# Heavy- and Light-Chain Mutations at the Surface of a PaaI-like Thioesterase

## The target and its binding site

The target is the acyl-coenzyme A thioesterase PaaI-like protein from *Rhodothalassium salexigens*. Enzymes of this class cleave the thioester bond that joins an acyl group to coenzyme A. The binder is an antibody Fv, made of one heavy and one light variable domain.

Target sequence: MDKALVDAVLADPAYEGPLTGIPYAEFLGVRLRREGARLLLSLPFSPTLIGSPAPPRLHGGVVGGLLELSASLQWLFETARDNGGPPERLPKPIGMTVEYLRGGEPKAVFAEARVARQGRRIANVRAQAWQDREEDAIAAGLMHFLIPSAPTAERSTSPTRSARQ

The site is a mosaic. One part is a loop around A14 that leads into a strand carrying E16, G17 and P18. Beside it runs a strand rich in charge, with R31, R33, R34 and E35. Helix residues F27 and L28 offer a small greasy patch, bordered by T48 and the loop residues P44, F45 and S46. A further loop presents K107 and A108, with F110 just beyond.

Starting design: VH: DVQLVESGGGLVQPGGSRKLSCAASGFTFSDHTMHWVRQAPEKGLEWVAYIRTDESITYYADTVKGRFTISRDNPKNTLFLQMTSLRSEDTAMYYCAREVLDKYYGPYFLDVWGAGTTVTVSS VL: DIQLTQSPASLAVSLGQRVTISCRASESLGTGNSNVLQWYQQKPGQPPKLLIYAISQLESGVPARFSGSGSGTDFSLNIHPVEEDDIAMYFCQQSYRNPLTFGGGTKLEIK

Structure prediction before any mutation:
């Protein structure tokens, strides 16, 4: 993730631009738009995104990847906003469940996410993707993140060798 | 037919104010981000501002920030540009422009333009 | 801000010839499926009209003698064969990053 992107999104309530710092998202042309407290992702259509040709349907992996990006960015944004800056360590995804509700048509896909539960160690983030109407999702996902703990600032990890077998 | 009609231009003194309007017809106005773009005499195009479908989300060029306010009245299909502290550099033809729907290629493809209204800032 | 530099600033050609108008961006407009460069035509006394979007896609009603190409920082508008109706200013425009910016324009005239 590009820390400069996180800072730019935090600073601008109307931010819009390319999703940078993730080469595959840059290649796909994924864009990020901030609408208040929401982060909206868009994936423009390209024929290379077709996974099933008759009728042409988007590859499920591309839609699933967009859901994952949406969930990750929403969590990061909300955490950074609430803590007055981006966290020093990024959260680790530990699981994702995707429901493919209907086939994606050969046009743009949009995604957004909402933090459903924020625990001390685990966060659950729900994401959905749609094309025409937000209420008519084509896929939905639930992401689980391991939340980083604060760094241990004063502790030395000097090696203490144990000469034992 | 899809149409955008600007009004409210004219001659204004430096430091003065003016409010431009753009009447939209032939499409669902509330579904589109709307823009103002200006063109000084014998010059190129300069983007001025946009306002998203959520009326509170706006973006301004640095050259007008703090002096111009973009707004919209979705029930009346009307876009506005309130201009204050006008300078001679603001003399231009002001165009209202419609952004294409997000569904296909993302924002800022300006597919419909009005004929423009002229603002002349002169002592 | 991303600056767009067009060349030439003006040109005059005979009917039926090929015209190529260059647009260079001050930074890359992305890779792969990043389709955020447009071309506008502005005839004398008229507002701009969208001609090409997404680098190479012709807007509805635009004749096939217009075409666009390019990637990264270098983009082109091609007109072949040039017709009298093509007398206009041509502007490129990027939507990769805010603020939106336009090229300085290219004036096309017929000899």
């Amino acid at each position: 993730m590009d820390k400069a992107l996180v800072d730019a999104v935090l600073a601008d309530p109307a931010y819009e631009g390319p999703l940078t710092g993730i080469p595959y998202a840059e290649f796909l042309g994924v864009r990020l738009r901030r609408e208040g407290a929401r982060l909206l992702l868009s994936l423009p259509f390209s024929p290379t995104l077709i996974g099933s040709p008759a009728p042409p349907r988007l590859h499920g992996g591309v839609v699933g990847g967009l859901l994952e990006l949406s969930a990750s960015l929403q969590w990061l944004f909300e955490t950074a906003r609430d803590n007055g800056g981006p966290p020093e360590r990024l959260p680790k995804p530990i699981g994702m469940t995707v429901e493919y509700l209907r086939g994606g048509e050969p046009k743009a896909v949009f995604a957004e996410a909402r933090v459903a539960r924020q625990g001390r160690r685990i966060a659950n983030v729900r994401a959905q993707a749609w094309q025409d109407r937000e209420e008519d999702a084509i896929a939905a996902g639930l992401m689980h993140f391991l939340i980083p703990s604060a760094p241990t600032a004063e502790r030395s990890t000097s090696p203490t060798r144990s000469a034992r077998q | 037919d899809v149409q955008l009609v600007e009004s409210g231009g004219g001659l204004v003194q430096p430091g003065g104010s003016r409010k431009l309007s753009c009447a939209a017809s032939g499409f669902t106005f509330s579904d589109h981000t709307m823009h103002w773009v200006r063109q000084a005499p014998e010059k190129g195009l300069e983007w001025v501002a946009y306002i998203r479908t959520d009326e509170s989300i706006t973006y301004y060029a640095d050259t007008v920030k703090g002096r111009f306010t973009i707004s919209r009245d979705n029930p009346k299909n009307t876009l506005f540009l309130q201009m204050t502290s006008l300078r001679s550099e603001d003399t231009a033809m002001y165009y209202c422009a419609r952004e294409v729907l997000d569904k296909y290629y993302g924002p800022y493809f300006l597919d419909v333009w009005g004929a423009g209204t002229t603002v002349t800032v002169s002592s | 801000d991303i600056q767009l530099t067009q060349s030439p600033a003006s040109l005059a050609v005979s009917l039926g010839q090929r015209v190529t108008i260059s647009c260079r961006a001050s930074e890359s407009l992305g890779t792969g499926n990043s389709n955020v460069l447009q071309w506008y035509q502005q005839k004398p006394g008229q507002p701009p009209k969208l001609l090409i979007y997404a680098i190479s896609q012709l807007e509805s009603g635009v004749p096939a003698r217009f075409s666009g190409s390019g990637s990264g920082t270098d983009f082109s508008l091609n007109i072949h064969p040039v017709e009298e109706d093509d007398i206009a200013m041509y502007f490129c425009q990027q939507s990769y990053r805010n603020p939106l910016t336009f090229g300085g324009g290219t004036k096309l005239e017929i000899k």

Residues are numbered sequentially along each chain, not by an antibody scheme. In the starting model, the heavy chain covers the A14 loop, the arginine-rich strand and the K107 loop, while the light chain covers F27, L28, P18 and R31. Every structure and every effect on binding described here is the output of a prediction model; none has been measured in a laboratory.

## Trial 1: heavy D31→S, light N33→Y, light N35→K

Heavy D31, in CDR-H1, has no steady contact with the target, and neither does light N35 in CDR-L1. Light N33, also in CDR-L1, is busier: it pairs backbone to backbone with target F27, its side chain hydrogen-bonds to the backbone of L28 and P44, and it rests against L28 and S46.

Together, the three mutations are expected to enhance affinity, and all three enter the working design. Light Y33 now lies against F27, L28 and S46 and hydrogen-bonds to T48. Nearby, light T31 gains contact with F27, and heavy Y104 gains a backbone pairing with F45. S31 and K35 still touch nothing steadily. An aromatic ring plausibly suits the greasy F27 and L28, but the trial cannot say which mutation brings the gain.

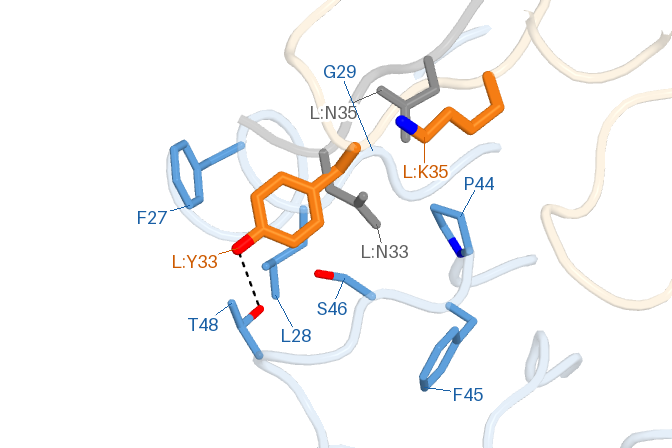
*Light N33→Y and N35→K near target residues F27, L28, G29, P44, F45, S46 and T48; the old side chains are gray, the new ones orange and the target's residues blue. In every panel, a dashed line is a polar contact in that particular model; the discussion ignores those that don't recur across predictions.*

## Trial 2: light S34→T

Light S34 sits next to Y33 in CDR-L1 and makes only marginal contact with target G29. Threonine keeps the hydroxyl and adds one methyl group.

The mutation is expected to leave affinity essentially unchanged, so S34 stays. T34 grazes G29 and now R31 as well, still without a firm contact. The likely reason is that so small an addition at the fringe of the interface has little to act on.

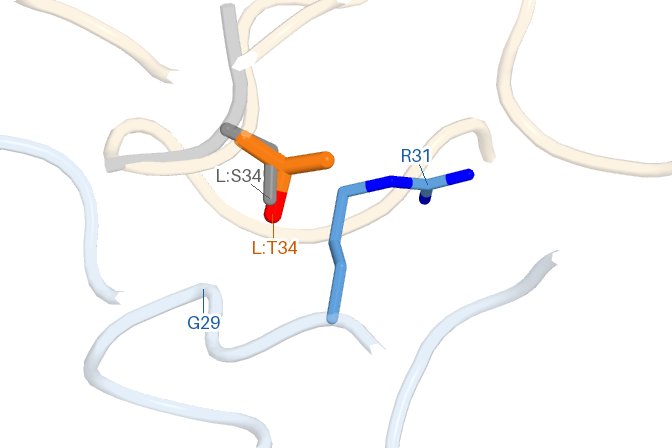
*Light S34→T beside target residues G29 and R31.*

## Trial 3: heavy Y104→L, heavy Y105→W, light Y96→P

Heavy Y104, in CDR-H3, lies against target K107 and pairs through its backbone with F45 and A108. Its neighbor Y105 only skims P44, F45 and A108. Light Y96, in CDR-L3, covers P18, and its backbone hydrogen-bonds to R31.

This combination is expected to reduce affinity greatly, and the working design is kept. The model finds no dependable placement for the variant, so there are no new contacts to interpret. Leucine does remove the aromatic ring that lies against K107, which may contribute, but the three mutations cannot be separated.

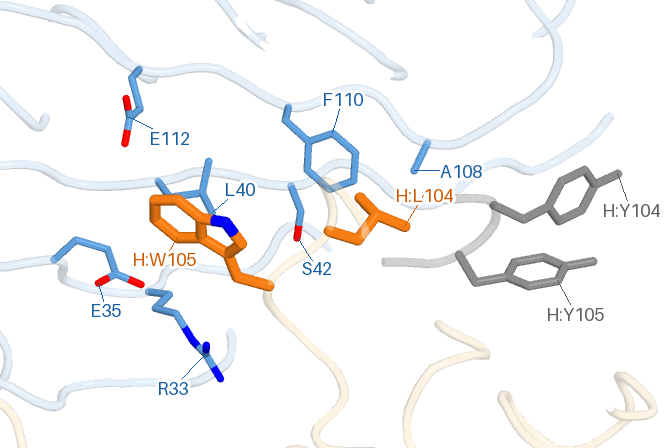
*Heavy Y104→L and Y105→W, laid onto the earlier design's pose, with target residues R33, E35, L40, S42, A108, F110 and E112.*

## Trial 4: light Y33→M

The tyrosine introduced at light position 33 touches target F27, L28 and S46 and hydrogen-bonds to T48. Methionine is also sizeable, but it is flexible, nonpolar and not aromatic.

Alone, this mutation is expected to reduce affinity, and Y33 remains. M33 still reaches F27 and L28 and adds L49, but it loses S46 and the hydrogen bond to T48. On the heavy chain, D102 gains contacts with R33 and F110, while K103 and Y104 lose backbone pairings with A108 and F45. A plausible reason is that a purely nonpolar side chain offers nothing to the polar groups bordering this greasy patch.

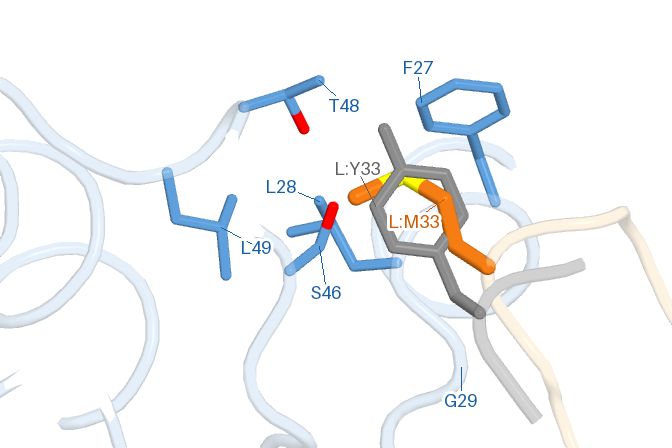
*Light Y33→M with target residues F27, L28, G29, S46, T48 and L49.*

## Trial 5: heavy Y105→R, light S95→D, light Y96→I

Heavy Y105 remains a marginal contact near P44, F45 and A108. In CDR-L3, the backbones of light S95 and Y96 both hydrogen-bond to target R31, and Y96 also covers P18.

The set is expected to reduce affinity strongly, and none of it is carried forward. Again the variant has no trustworthy placement. Arginine at 105 would bring positive charge towards a loop that already holds K107, a possible source of repulsion, though the trial does not isolate it from the two light-chain mutations.

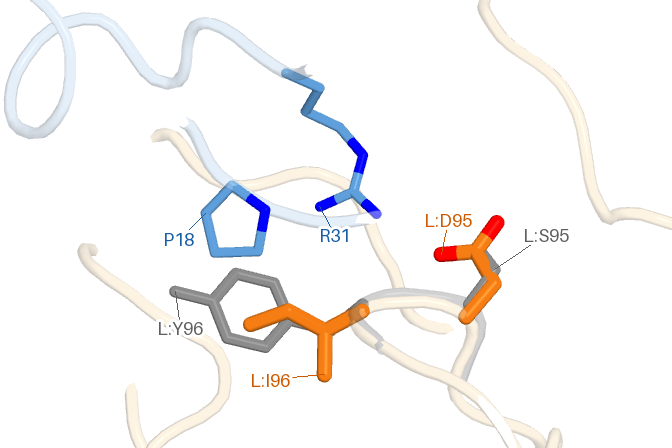
*Light S95→D and Y96→I, laid onto the earlier design's pose, with target residues P18 and R31.*

## Trial 6: heavy Y50→F

Heavy Y50, in CDR-H2, hydrogen-bonds through its side chain to the backbone of target A14. Phenylalanine keeps the ring but lacks the hydroxyl, so it cannot make that bond.

The mutation is expected to enhance affinity, and F50 joins the working design. The new ring rests directly against A14. The likely reason is a good match between a nonpolar ring and alanine's small nonpolar side chain, enough to outweigh the lost hydrogen bond.

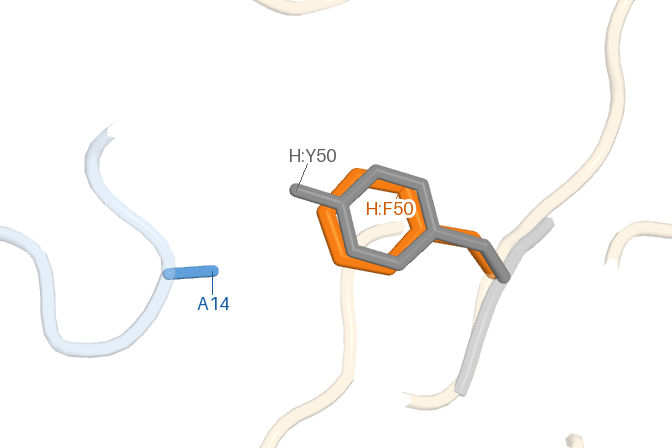
*Heavy Y50→F against target residue A14.*

## Trial 7: heavy Y108→H

In the working design, heavy Y108 of CDR-H3 lies against target E16 and R33. Histidine is a smaller ring that is more polar.

This single mutation is expected to reduce affinity, so Y108 is retained. H108 hydrogen-bonds to E16 but no longer covers R33. Heavy R52 gains a salt bridge with E16 and a bond to the backbone of Y15, yet E99 loses its salt bridge with R33, L101 its contact with F110, and K103 its pairing with A108. The smaller side chain probably covers too little of this surface.

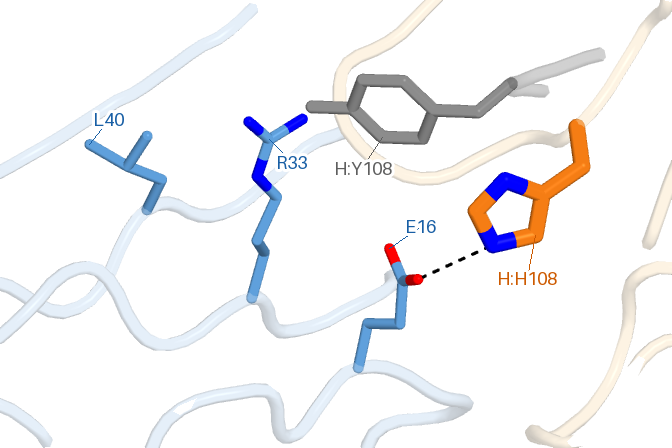
*Heavy Y108→H with target residues E16, R33 and L40.*

## Trial 8: heavy T53→S, light Y33→E, light Y96→I

Heavy T53, in CDR-H2, only brushes target E35. Light Y33 touches F27, L28 and S46 and bonds to T48, while light Y96 covers P18 and holds R31 through its backbone.

Affinity is expected to fall sharply with this combination, and the working design stands. S53 loses even the faint contact with E35. E33 keeps L28 and S46, bonding to the latter, and pairs through its backbone with F27. I96 keeps both of its predecessor's contacts. Elsewhere, light T31 lets go of F27 and light R97 of P18. Placing a charged side chain beside F27 and L28 may be costly, but the contacts do not settle which mutation matters most.

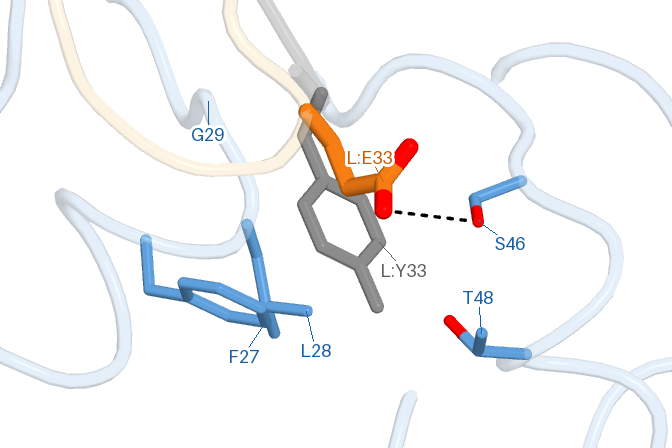
*Light Y33→E with target residues F27, L28, G29, S46 and T48.*

## Trial 9: heavy F50→L, light Y33→H, light R97→Y

Heavy F50 rests on target A14, light Y33 spans F27, L28 and S46 with its bond to T48, and light R97 in CDR-L3 lies against P18.

Overall, no real change in affinity is expected, and the working design is not altered. L50 only grazes A14. H33 keeps F27 and L28 but loses S46 and T48, whereas Y97 covers G17 as well as P18. Heavy Y59 moves from A14 to D12, and heavy Y108 loses E16. Losses and gains may offset one another, so the result does not show that each mutation is neutral by itself.

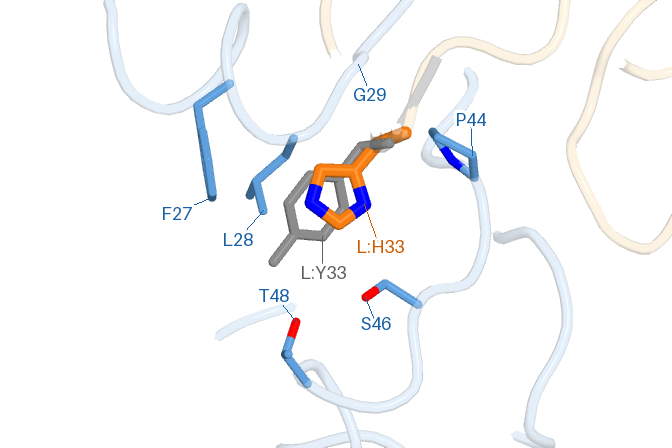
*Light Y33→H with target residues F27, L28, G29, P44, S46 and T48.*

## Trial 10: heavy R52→L, heavy Y108→I, light S95→G

Heavy R52 is a hub of CDR-H2. Its side chain hydrogen-bonds to the backbone of target A14 and R34 and forms a salt bridge with E35, despite lying close to the like-charged R33. Heavy Y108 covers E16 and R33, and light S95 bonds to R31 through its backbone.

The trio is expected to reduce affinity severely, and the working design is unchanged. No reliable placement emerges for the variant. Leucine cannot replace arginine's charge or hydrogen bonds, which is a likely part of the loss, although the other two mutations may share it.

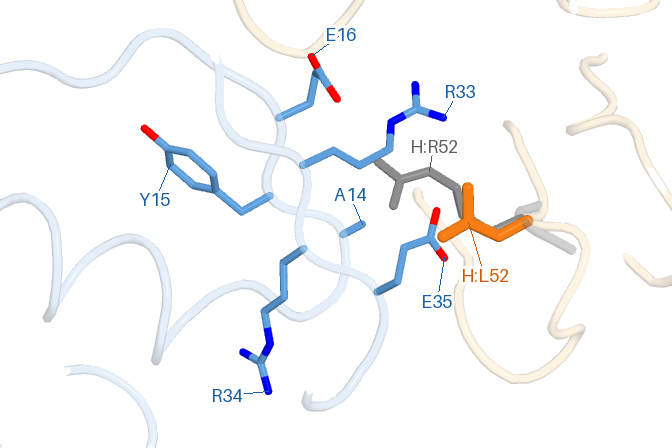
*Heavy R52→L, laid onto the earlier design's pose, with target residues A14, Y15, E16, R33, R34 and E35.*

## Trial 11: light V36→W

Light V36, at the end of CDR-L1, is a compact side chain resting against target R31. Tryptophan is far larger.

By itself, this mutation is expected to reduce affinity by a large margin, and V36 stays. W36 still touches R31, and heavy R52 even gains a salt bridge with E16, but light T31 loses its contact with F27. The listed contacts hardly account for so large a drop; the sheer bulk of tryptophan, crowding its surroundings, is one possible cause.

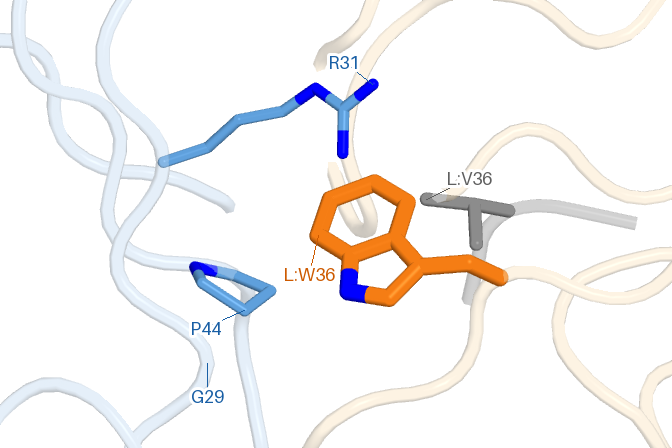
*Light V36→W with target residues G29, R31 and P44.*

## Trial 12: light Y33→N

This mutation restores the starting residue at light position 33, now within the improved working design. It gives up Y33's contacts with F27, L28 and S46 and its hydrogen bond to T48.

Affinity is expected to stay about where it was, and Y33 is kept. N33 hydrogen-bonds to the backbone of F27 and lies against L28. Its polar bond probably compensates for the lost ring. The result also means that the gain in the first trial cannot simply be assigned to Y33.

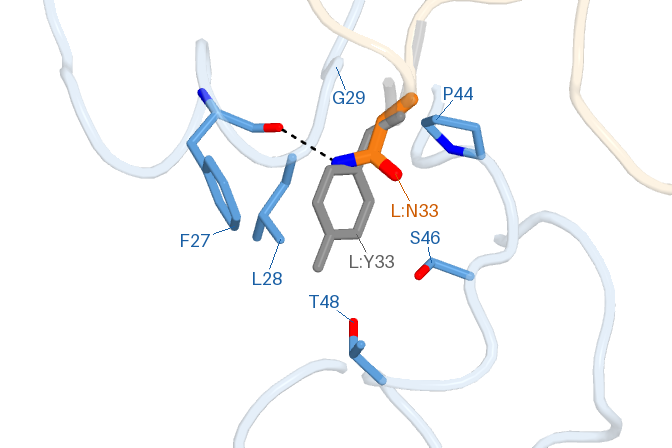
*Light Y33→N with target residues F27, L28, G29, P44, S46 and T48.*

## Trial 13: light Y96→H

Light Y96 covers target P18, while its backbone hydrogen-bonds to R31. Histidine swaps one aromatic ring for a smaller one.

The expected affinity is much the same, so the working design keeps Y96. H96 preserves both contacts and adds a side-chain hydrogen bond to R31. Retaining a flat aromatic ring against the proline probably explains why the exchange is tolerated.

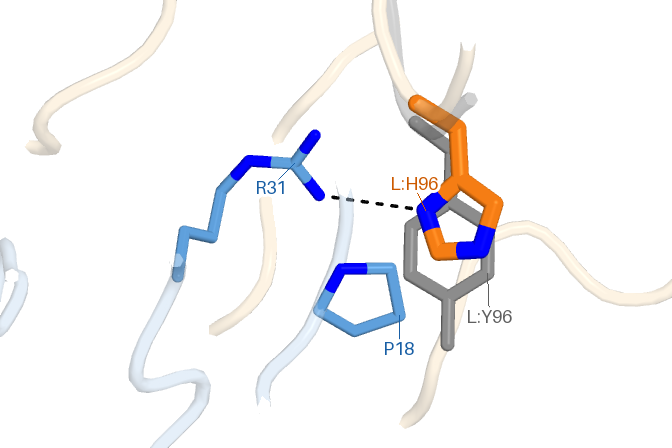
*Light Y96→H with target residues P18 and R31.*

## Trial 14: heavy T53→W, heavy Y108→N, light Y33→N

Heavy T53 brushes target E35, heavy Y108 covers E16 and R33, and light Y33 holds the F27 and L28 patch along with S46 and T48.

Combined, the mutations are expected to reduce affinity markedly, and none is adopted. W53 gains contact with R33 and E35, and light N33 bonds to the backbone of L28, P44 and F45. Heavy K103 also gains a salt bridge with D132. Against this, N108 only grazes E16 and R33, and heavy F50 and R52 both lose A14. Since light Y33→N alone is neutral, the loss more likely involves the heavy-chain mutations, perhaps through the small N108 covering less surface, but the two are not separated.

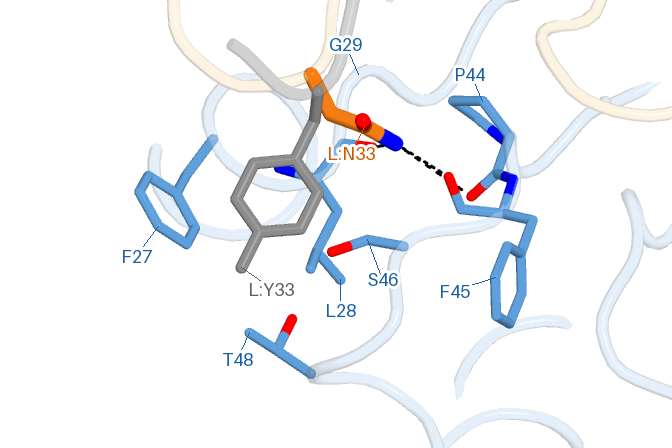
*Light Y33→N with target residues F27, L28, G29, P44, F45, S46 and T48.*

## The resulting design

The best design is the one reached with heavy Y50→F. It carries heavy S31 and F50 and light Y33 and K35, and its affinity is predicted to be far better than that of the starting design.

Final design: VH: DVQLVESGGGLVQPGGSRKLSCAASGFTFSSHTMHWVRQAPEKGLEWVAFIRTDESITYYADTVKGRFTISRDNPKNTLFLQMTSLRSEDTAMYYCAREVLDKYYGPYFLDVWGAGTTVTVSS VL: DIQLTQSPASLAVSLGQRVTISCRASESLGTGYSKVLQWYQQKPGQPPKLLIYAISQLESGVPARFSGSGSGTDFSLNIHPVEEDDIAMYFCQQSYRNPLTFGGGTKLEIK

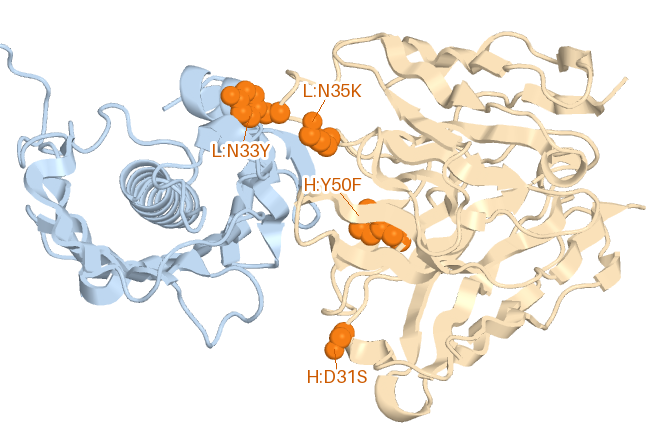
*The whole final complex, with the target in pale blue, the binder in pale orange and the side chains that differ from the start as orange spheres.*

## What this target wants from a binder

The predictions favor a nonpolar aromatic ring at heavy position 50, against target A14. Phenylalanine is the clearest single gain; leucine appears only in a neutral combination. At heavy 108, they favor tyrosine over E16 and R33. Histidine alone is worse, and isoleucine and asparagine both appear in sharply worse combinations. Heavy R52, with its charge and hydrogen bonds to A14, R34 and E35, looks worth keeping, though its replacement was tried only alongside other mutations.

On the light chain, position 33 tolerates tyrosine or asparagine beside F27 and L28, and histidine in a neutral combination. Methionine is disfavored, and glutamate is doubtful because it was never tested alone. Position 96 favors an aromatic ring against P18, either tyrosine or histidine. Isoleucine and proline occur only in strongly unfavorable combinations, which is a warning rather than proof. Position 36 calls for a compact side chain such as valine, and tryptophan there is best avoided.

Some questions stay open. Heavy S31 and light K35 arrived with a gain but make no steady contact, so their contributions are unknown. The broader lesson is that adding contacts is not enough: large side chains, or changes that disturb neighboring contacts, can coincide with a predicted loss even where new contacts form.